User: A tryptophan beside an acidic loop marks this site on an Actinomycetes protein of the Activator of HSP90 ATPase 1 family.

Target: MSPTPTGRLLGDDLVLTRTFRAPIDDVWASMTESDRTARWFGPWRGEPGPGRVIKVQMAHEEGRPWMDMTIDACEPPRRLAVCAGEETDRWRLEMTLAEAAGVTTLTFTQHLTTLDGVGEVGPGWEYYLDALVAARADAPMPSFDDYYPSLKEHYESQR

Starting 82-residue minibinder: MSEEERRFLRALIRVYEENKHSFRESPWFLMSFSLNVSAAFKILSEDDDDDLSEEEKRERYRRIYRRHRGRLREALREYIEQ

A model of the two together, with the target as the first chain:
């Protein structure tokens, strides 16, 4: 059973949103506290803060490898910008939160340098953002088999 | 770029195409692998180079090689030795 894709290509940006009936600070904690990120993405260690490099363990990947993540901006509780991996311009990620009427909206943006591979990148972020939703609801982790290749064409058709 | 380096990139692309649906428990790896395959195609496309200098192509090759040599060593050794 394939989830309904949510992501859009807006110019060179890949943009996905999720909403939470929860306070902004609680959603922020899910994105930034190591014991919370461990539930959907992976735990991390190091001294956090703008300009700093932390190490994140990719806990839901084979081998659970560690990677470096540079924090480009951190403006609690509303904005986190990071660069992941060795090629900083490939994994430029930005997450923003806004709260209105008891609902917090997460906007996830990847600033792309190419649209090549978007048919894999898009479903990957659909999966990880649904993993965040599941973790917050104490629900089972999603299965990536439900996302790829079924959601590939949603992203390729927007190129 | 040497013929050995080109063989490595072609082998990387082939392994990806043969296995991309088998990365079901490694979404981040699949995402990263697809981007590196895209870069490999651009490096190999000498006649239709868009805006990559030869220096940038070599830097990208080094990153791709470092990223994938450990997981593909046995398969890639066979291609390189040909």

How do they meet?

Model: The binder's second helix lies against that tryptophan, Trp91, and nearby nonpolar target residues, with its other helices touching the edges. All structures and outcomes here are computed, not measured.

User: On that helix, binder Trp28 nestles among target Phe41, Met58, Met67, Ala84, Trp91 and Trp125. Does W28F bind better or worse?

Model: Far better, by prediction, so it becomes the current lead. Phe28 loses target Phe41 and Ala84 but keeps the others, plus a backbone hydrogen bond to Glu61. The smaller ring probably fits this hydrophobic pocket more comfortably.

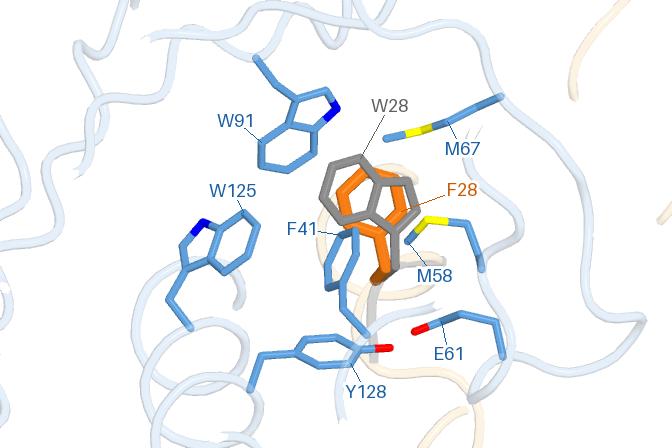
W28F, with the old side chain gray, the new one orange, and target residues including Met58, Trp91 and Trp125 blue. Throughout, dashed lines are the polar contacts of just the one model drawn; the discussion ignores those that don't recur across predictions.

User: Further along, binder Leu35 touches target Asp89, Trp91 and Val121. Is L35Q a poorer binder than the current lead?

Model: Yes, it is predicted to be poorer. Glutamine hydrogen-bonds to target Trp91 and the Asp116 backbone, apparently too little compensation for putting a polar group in a greasy spot.

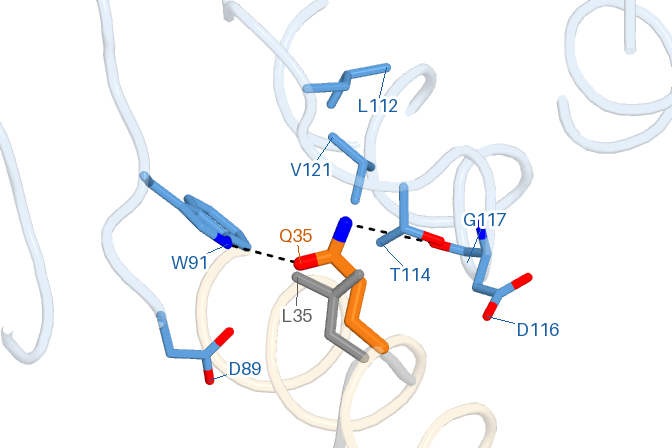
L35Q near target Trp91, Asp116 and Val121.

User: Binder Pro27 starts the second helix against target Tyr127 and Phe144. How does P27K alter the interaction?

Model: The modelled interaction is greatly diminished, and no reliable binding arrangement emerges. A long, charged chain likely suits these rings less than compact proline does.

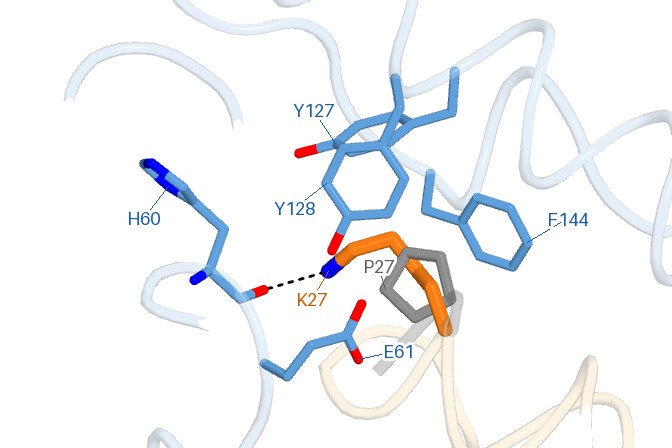
P27K beside target Tyr127, Tyr128 and Phe144.

User: Binder Phe28 occupies the target's methionine- and tryptophan-lined pocket. If I order F28E, should I expect better or worse binding?

Model: Expect far worse. The binder's placement becomes uncertain, plausibly because burying a carboxylate there is costly.

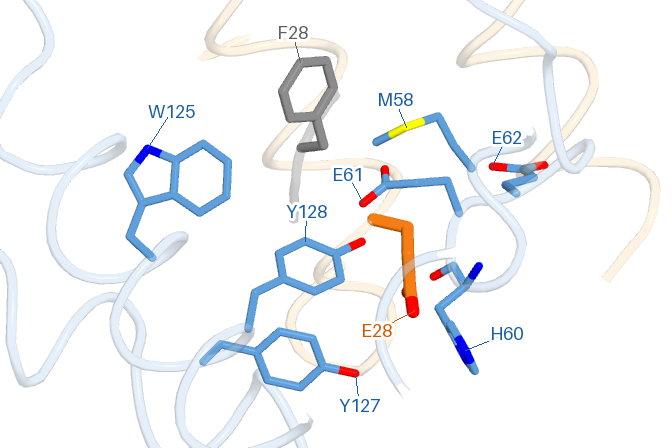
F28E overlaid on the earlier pose, near target Met58, Glu61 and Trp125.

User: Is L35H, replacing the binder leucine against target Trp91 and Val121, a poorer binder?

Model: Yes, predicted binding falls steeply, with no dependable docking. Histidine's rigid, polar ring seems a poor substitute for leucine's hydrocarbon.

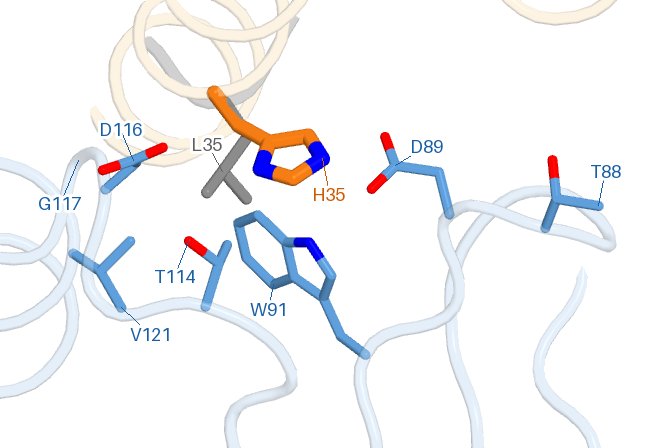
L35H near target Asp89, Trp91 and Val121.

User: Binder Arg71, on the third helix, only grazes target Glu62. What does R71N do to the interaction?

Model: It greatly weakens it in the prediction. Asparagine just brushes target Glu86. Losing positive charge near an acidic surface may matter, but such faint contacts don't explain the drop.

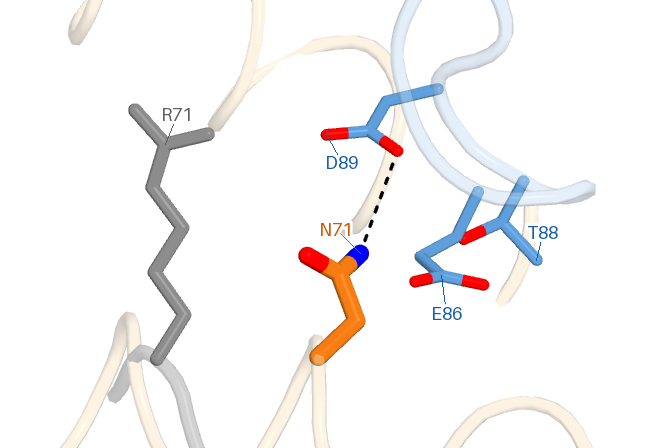
R71N, with the old binder overlaid on the new pose, near target Glu86, Thr88 and Asp89.

User: On the first helix, binder Tyr16 hydrogen-bonds to target Glu120. Is Y16N better or worse?

Model: Far worse, as modelled. Asn16 makes no stable target contact, and binder Phe28 loses target Trp125. Tyrosine's reach and bulk may help seat the binder.

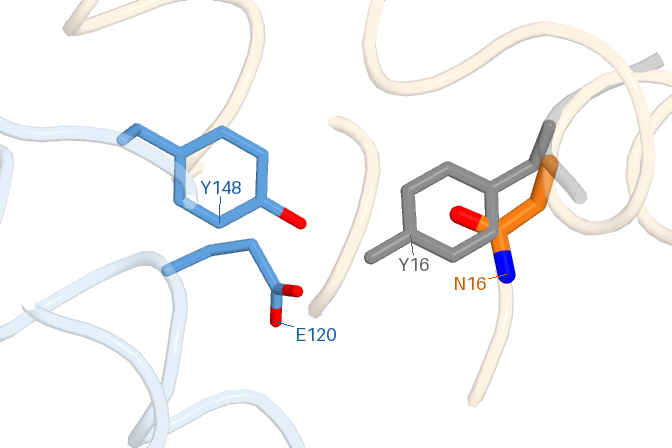
Y16N with target Glu120 and Tyr148.

User: Binder Ser38, on the second helix, rests against target Asp116. Does S38T make a poorer binder?

Model: Yes, a much poorer one by prediction. Threonine still touches Asp116, and binder Pro27 gains target Tyr128, so the contacts leave this step unexplained.

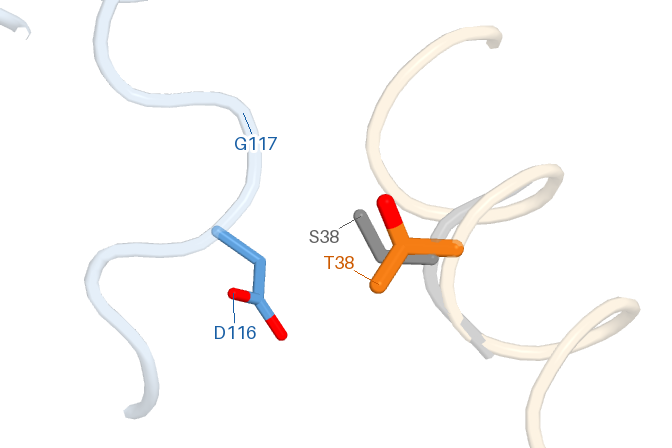
S38T beside target Asp116 and Gly117.

User: How does L35S, at the binder leucine covering target Trp91 and Val121, change the interaction?

Model: The computed interaction is much weaker, without a trustworthy bound position. Serine is probably too small and polar for that patch.

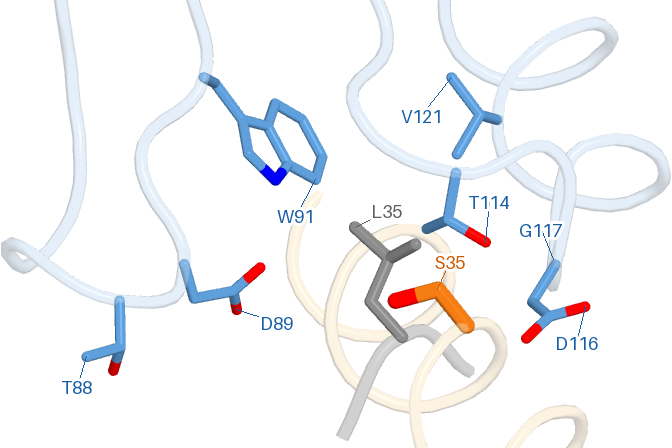
L35S near target Asp89, Trp91 and Val121.

User: Next door, binder Ser34 lies against target Glu120. Would S34N bind better or worse?

Model: Predicted binding drops sharply, and the complex is left uncertain. There may be room for only a small side chain here.

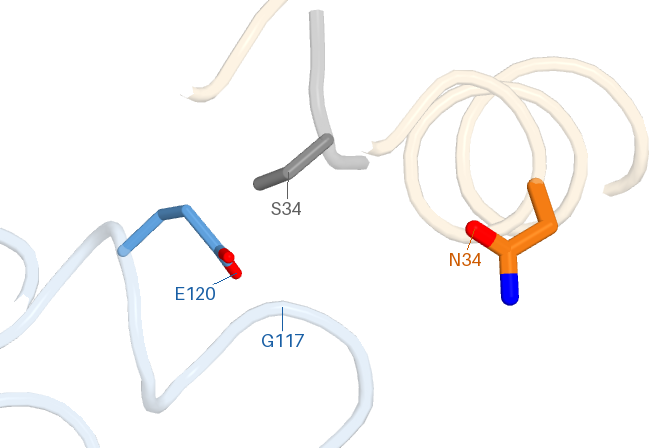
S34N overlaid on the earlier pose, beside target Gly117 and Glu120.

User: Binder Asn36 hydrogen-bonds to target Thr88 and touches Asp89. Is N36D poorer than the current lead?

Model: No, it is predicted to bind better, making W28F+N36D the current lead. Asp36 forms a salt bridge with target Arg90, which binder Ser32 and Leu35 now also contact. The charge pairing likely outweighs the lost contacts with target Thr88 and Asp89.

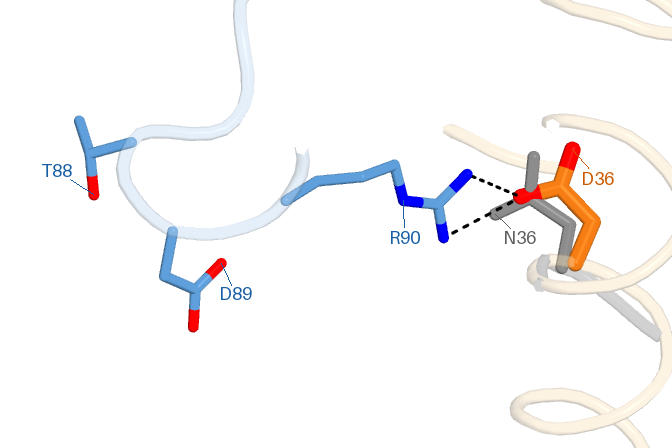
N36D with target Thr88, Asp89 and Arg90.

User: Binder Pro27 now meets target Tyr127, Tyr128 and Phe144. How does P27Y affect the interaction?

Model: It is greatly diminished in the model. Tyrosine touches target Glu61, Tyr127 and Phe144, but binder Ser26 and Phe29 lose their hydrogen bonds to target Glu62 and Glu61. Proline's compact rigidity probably keeps these neighbours aligned.

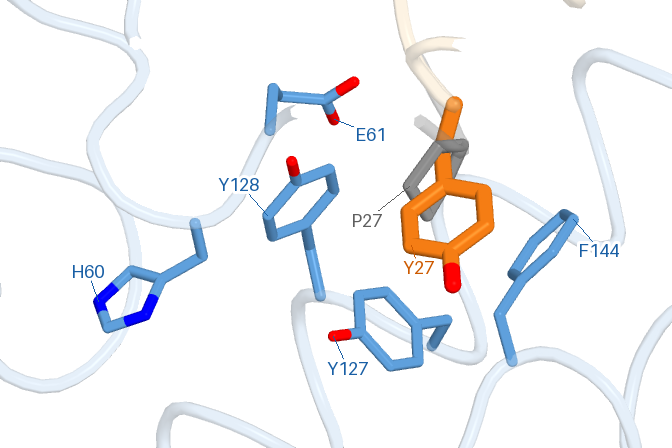
P27Y near target Glu61, Tyr127 and Phe144.

User: Binder Leu35 now contacts target Arg90, Trp91 and Val121. Is L35D better or worse?

Model: Far worse, by prediction, with no convincing placement. Despite the nearby arginine, this position appears to need nonpolar packing, consistent with the other substitutions here.

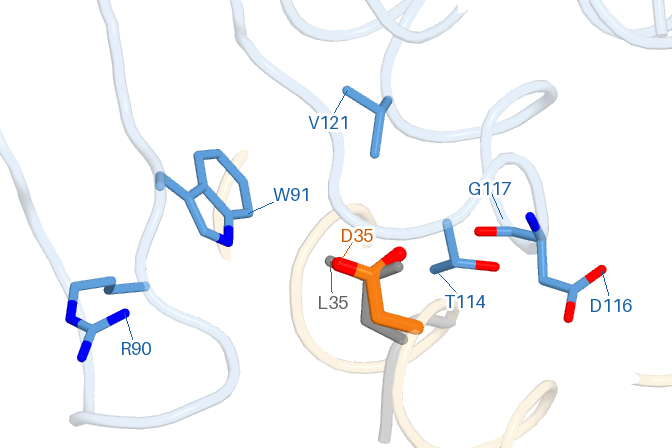
L35D among target Arg90, Trp91 and Val121.

User: Binder Glu25, in a loop, shares a backbone-to-backbone hydrogen bond with target Glu62. Is E25H a poorer binder?

Model: No, it is modelled as about equivalent, so the current lead stays. His25 keeps the bond, presumably because it involves neither side chain.

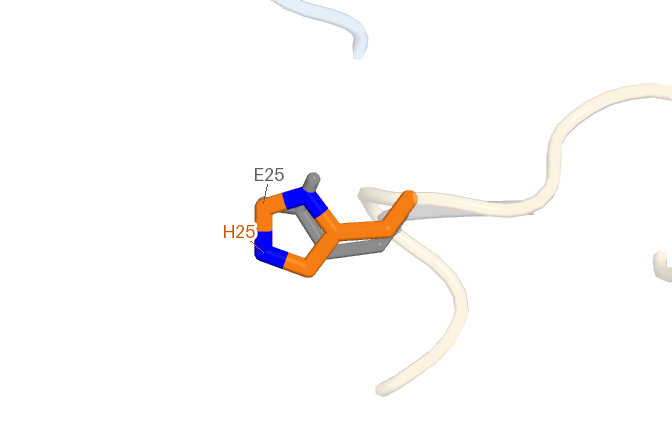
E25H, with no target residue close enough to draw.

User: Binder Phe29 hydrogen-bonds through its backbone to target Glu61. How does F29I alter the interaction?

Model: The predicted interaction is diminished. That bond survives and the third helix gains contacts, but binder Phe28 loses target Trp125, while binder Ser32 and Leu35 lose target Arg90. Isoleucine, branched near the backbone, may shift the second helix.

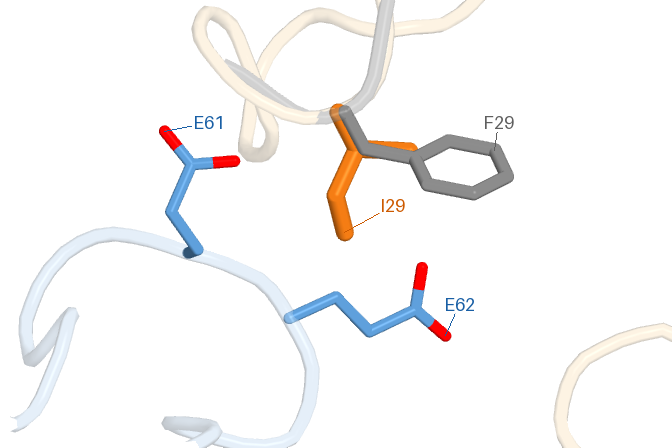
F29I beside target Glu61 and Glu62.

User: Binder Leu30 sits against target Glu120, Phe144 and Tyr148. Does L30I bind better or worse?

Model: Far worse, as computed. Of those three contacts, only Tyr148 remains, and binder Glu25 and Ser32 lose hydrogen bonds. Moving the branch toward the backbone likely leaves the side chain unable to span this patch.

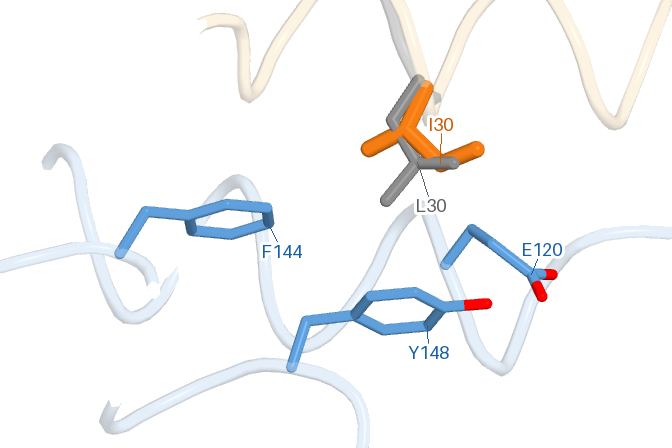
L30I with target Glu120, Phe144 and Tyr148.

User: Is L30F, replacing the same leucine against those three residues, a poorer binder?

Model: No, expected binding is about the same, so leucine stays. Phenylalanine reaches all three, suggesting that reach matters here, though binder Tyr16, His21 and Glu25 each lose a contact.

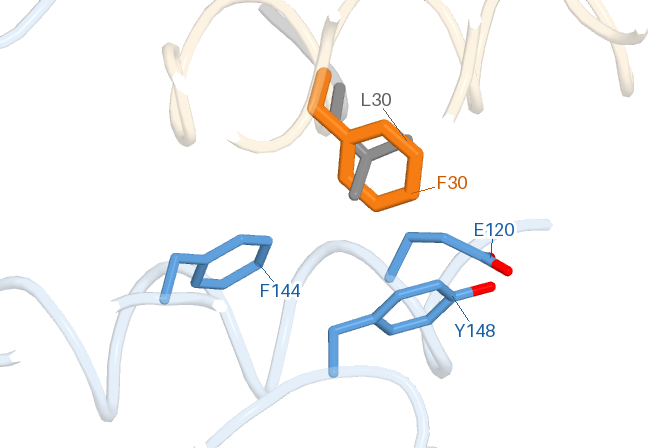
L30F with target Glu120, Phe144 and Tyr148.

User: Which design is best overall?

Model: W28F+N36D, which has a confidently modelled interface and is predicted to bind far better than the start.

Final sequence: MSEEERRFLRALIRVYEENKHSFRESPFFLMSFSLDVSAAFKILSEDDDDDLSEEEKRERYRRIYRRHRGRLREALREYIEQ

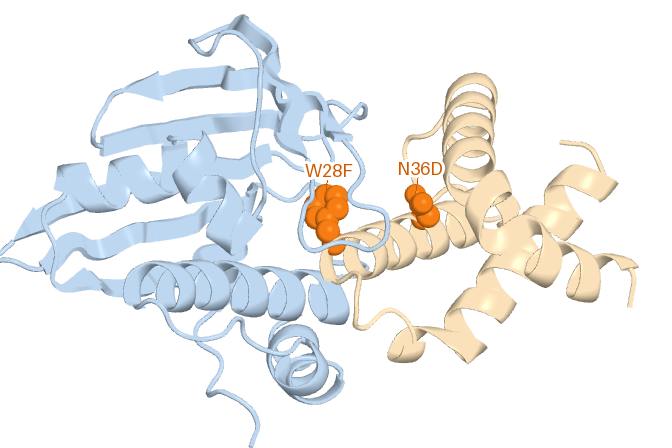
The final complex, target pale blue and binder pale orange, with the W28F+N36D side chains as orange spheres.

User: What does this target want from a binder?

Model: The predictions favor a closely fitted hydrophobic face on the binder's second helix: compact Pro27 against the target's aromatic rings, Phe28 in the pocket, leucine or phenylalanine at 30, and Leu35 against target Trp91 and Val121. Binder Met31 shares that face but is untested.

Around it, they favor an acidic Asp36 facing target Arg90, small serines at binder positions 34 and 38, and keeping binder Tyr16, Phe29 and Arg71, though the reasons for 38 and 71 are unclear. Binder position 25 tolerates histidine.

They disfavor large replacements at 27, negative charge at 28, polar or charged residues at 35, and the seemingly mild moves to isoleucine at 29 or 30 and threonine at 38.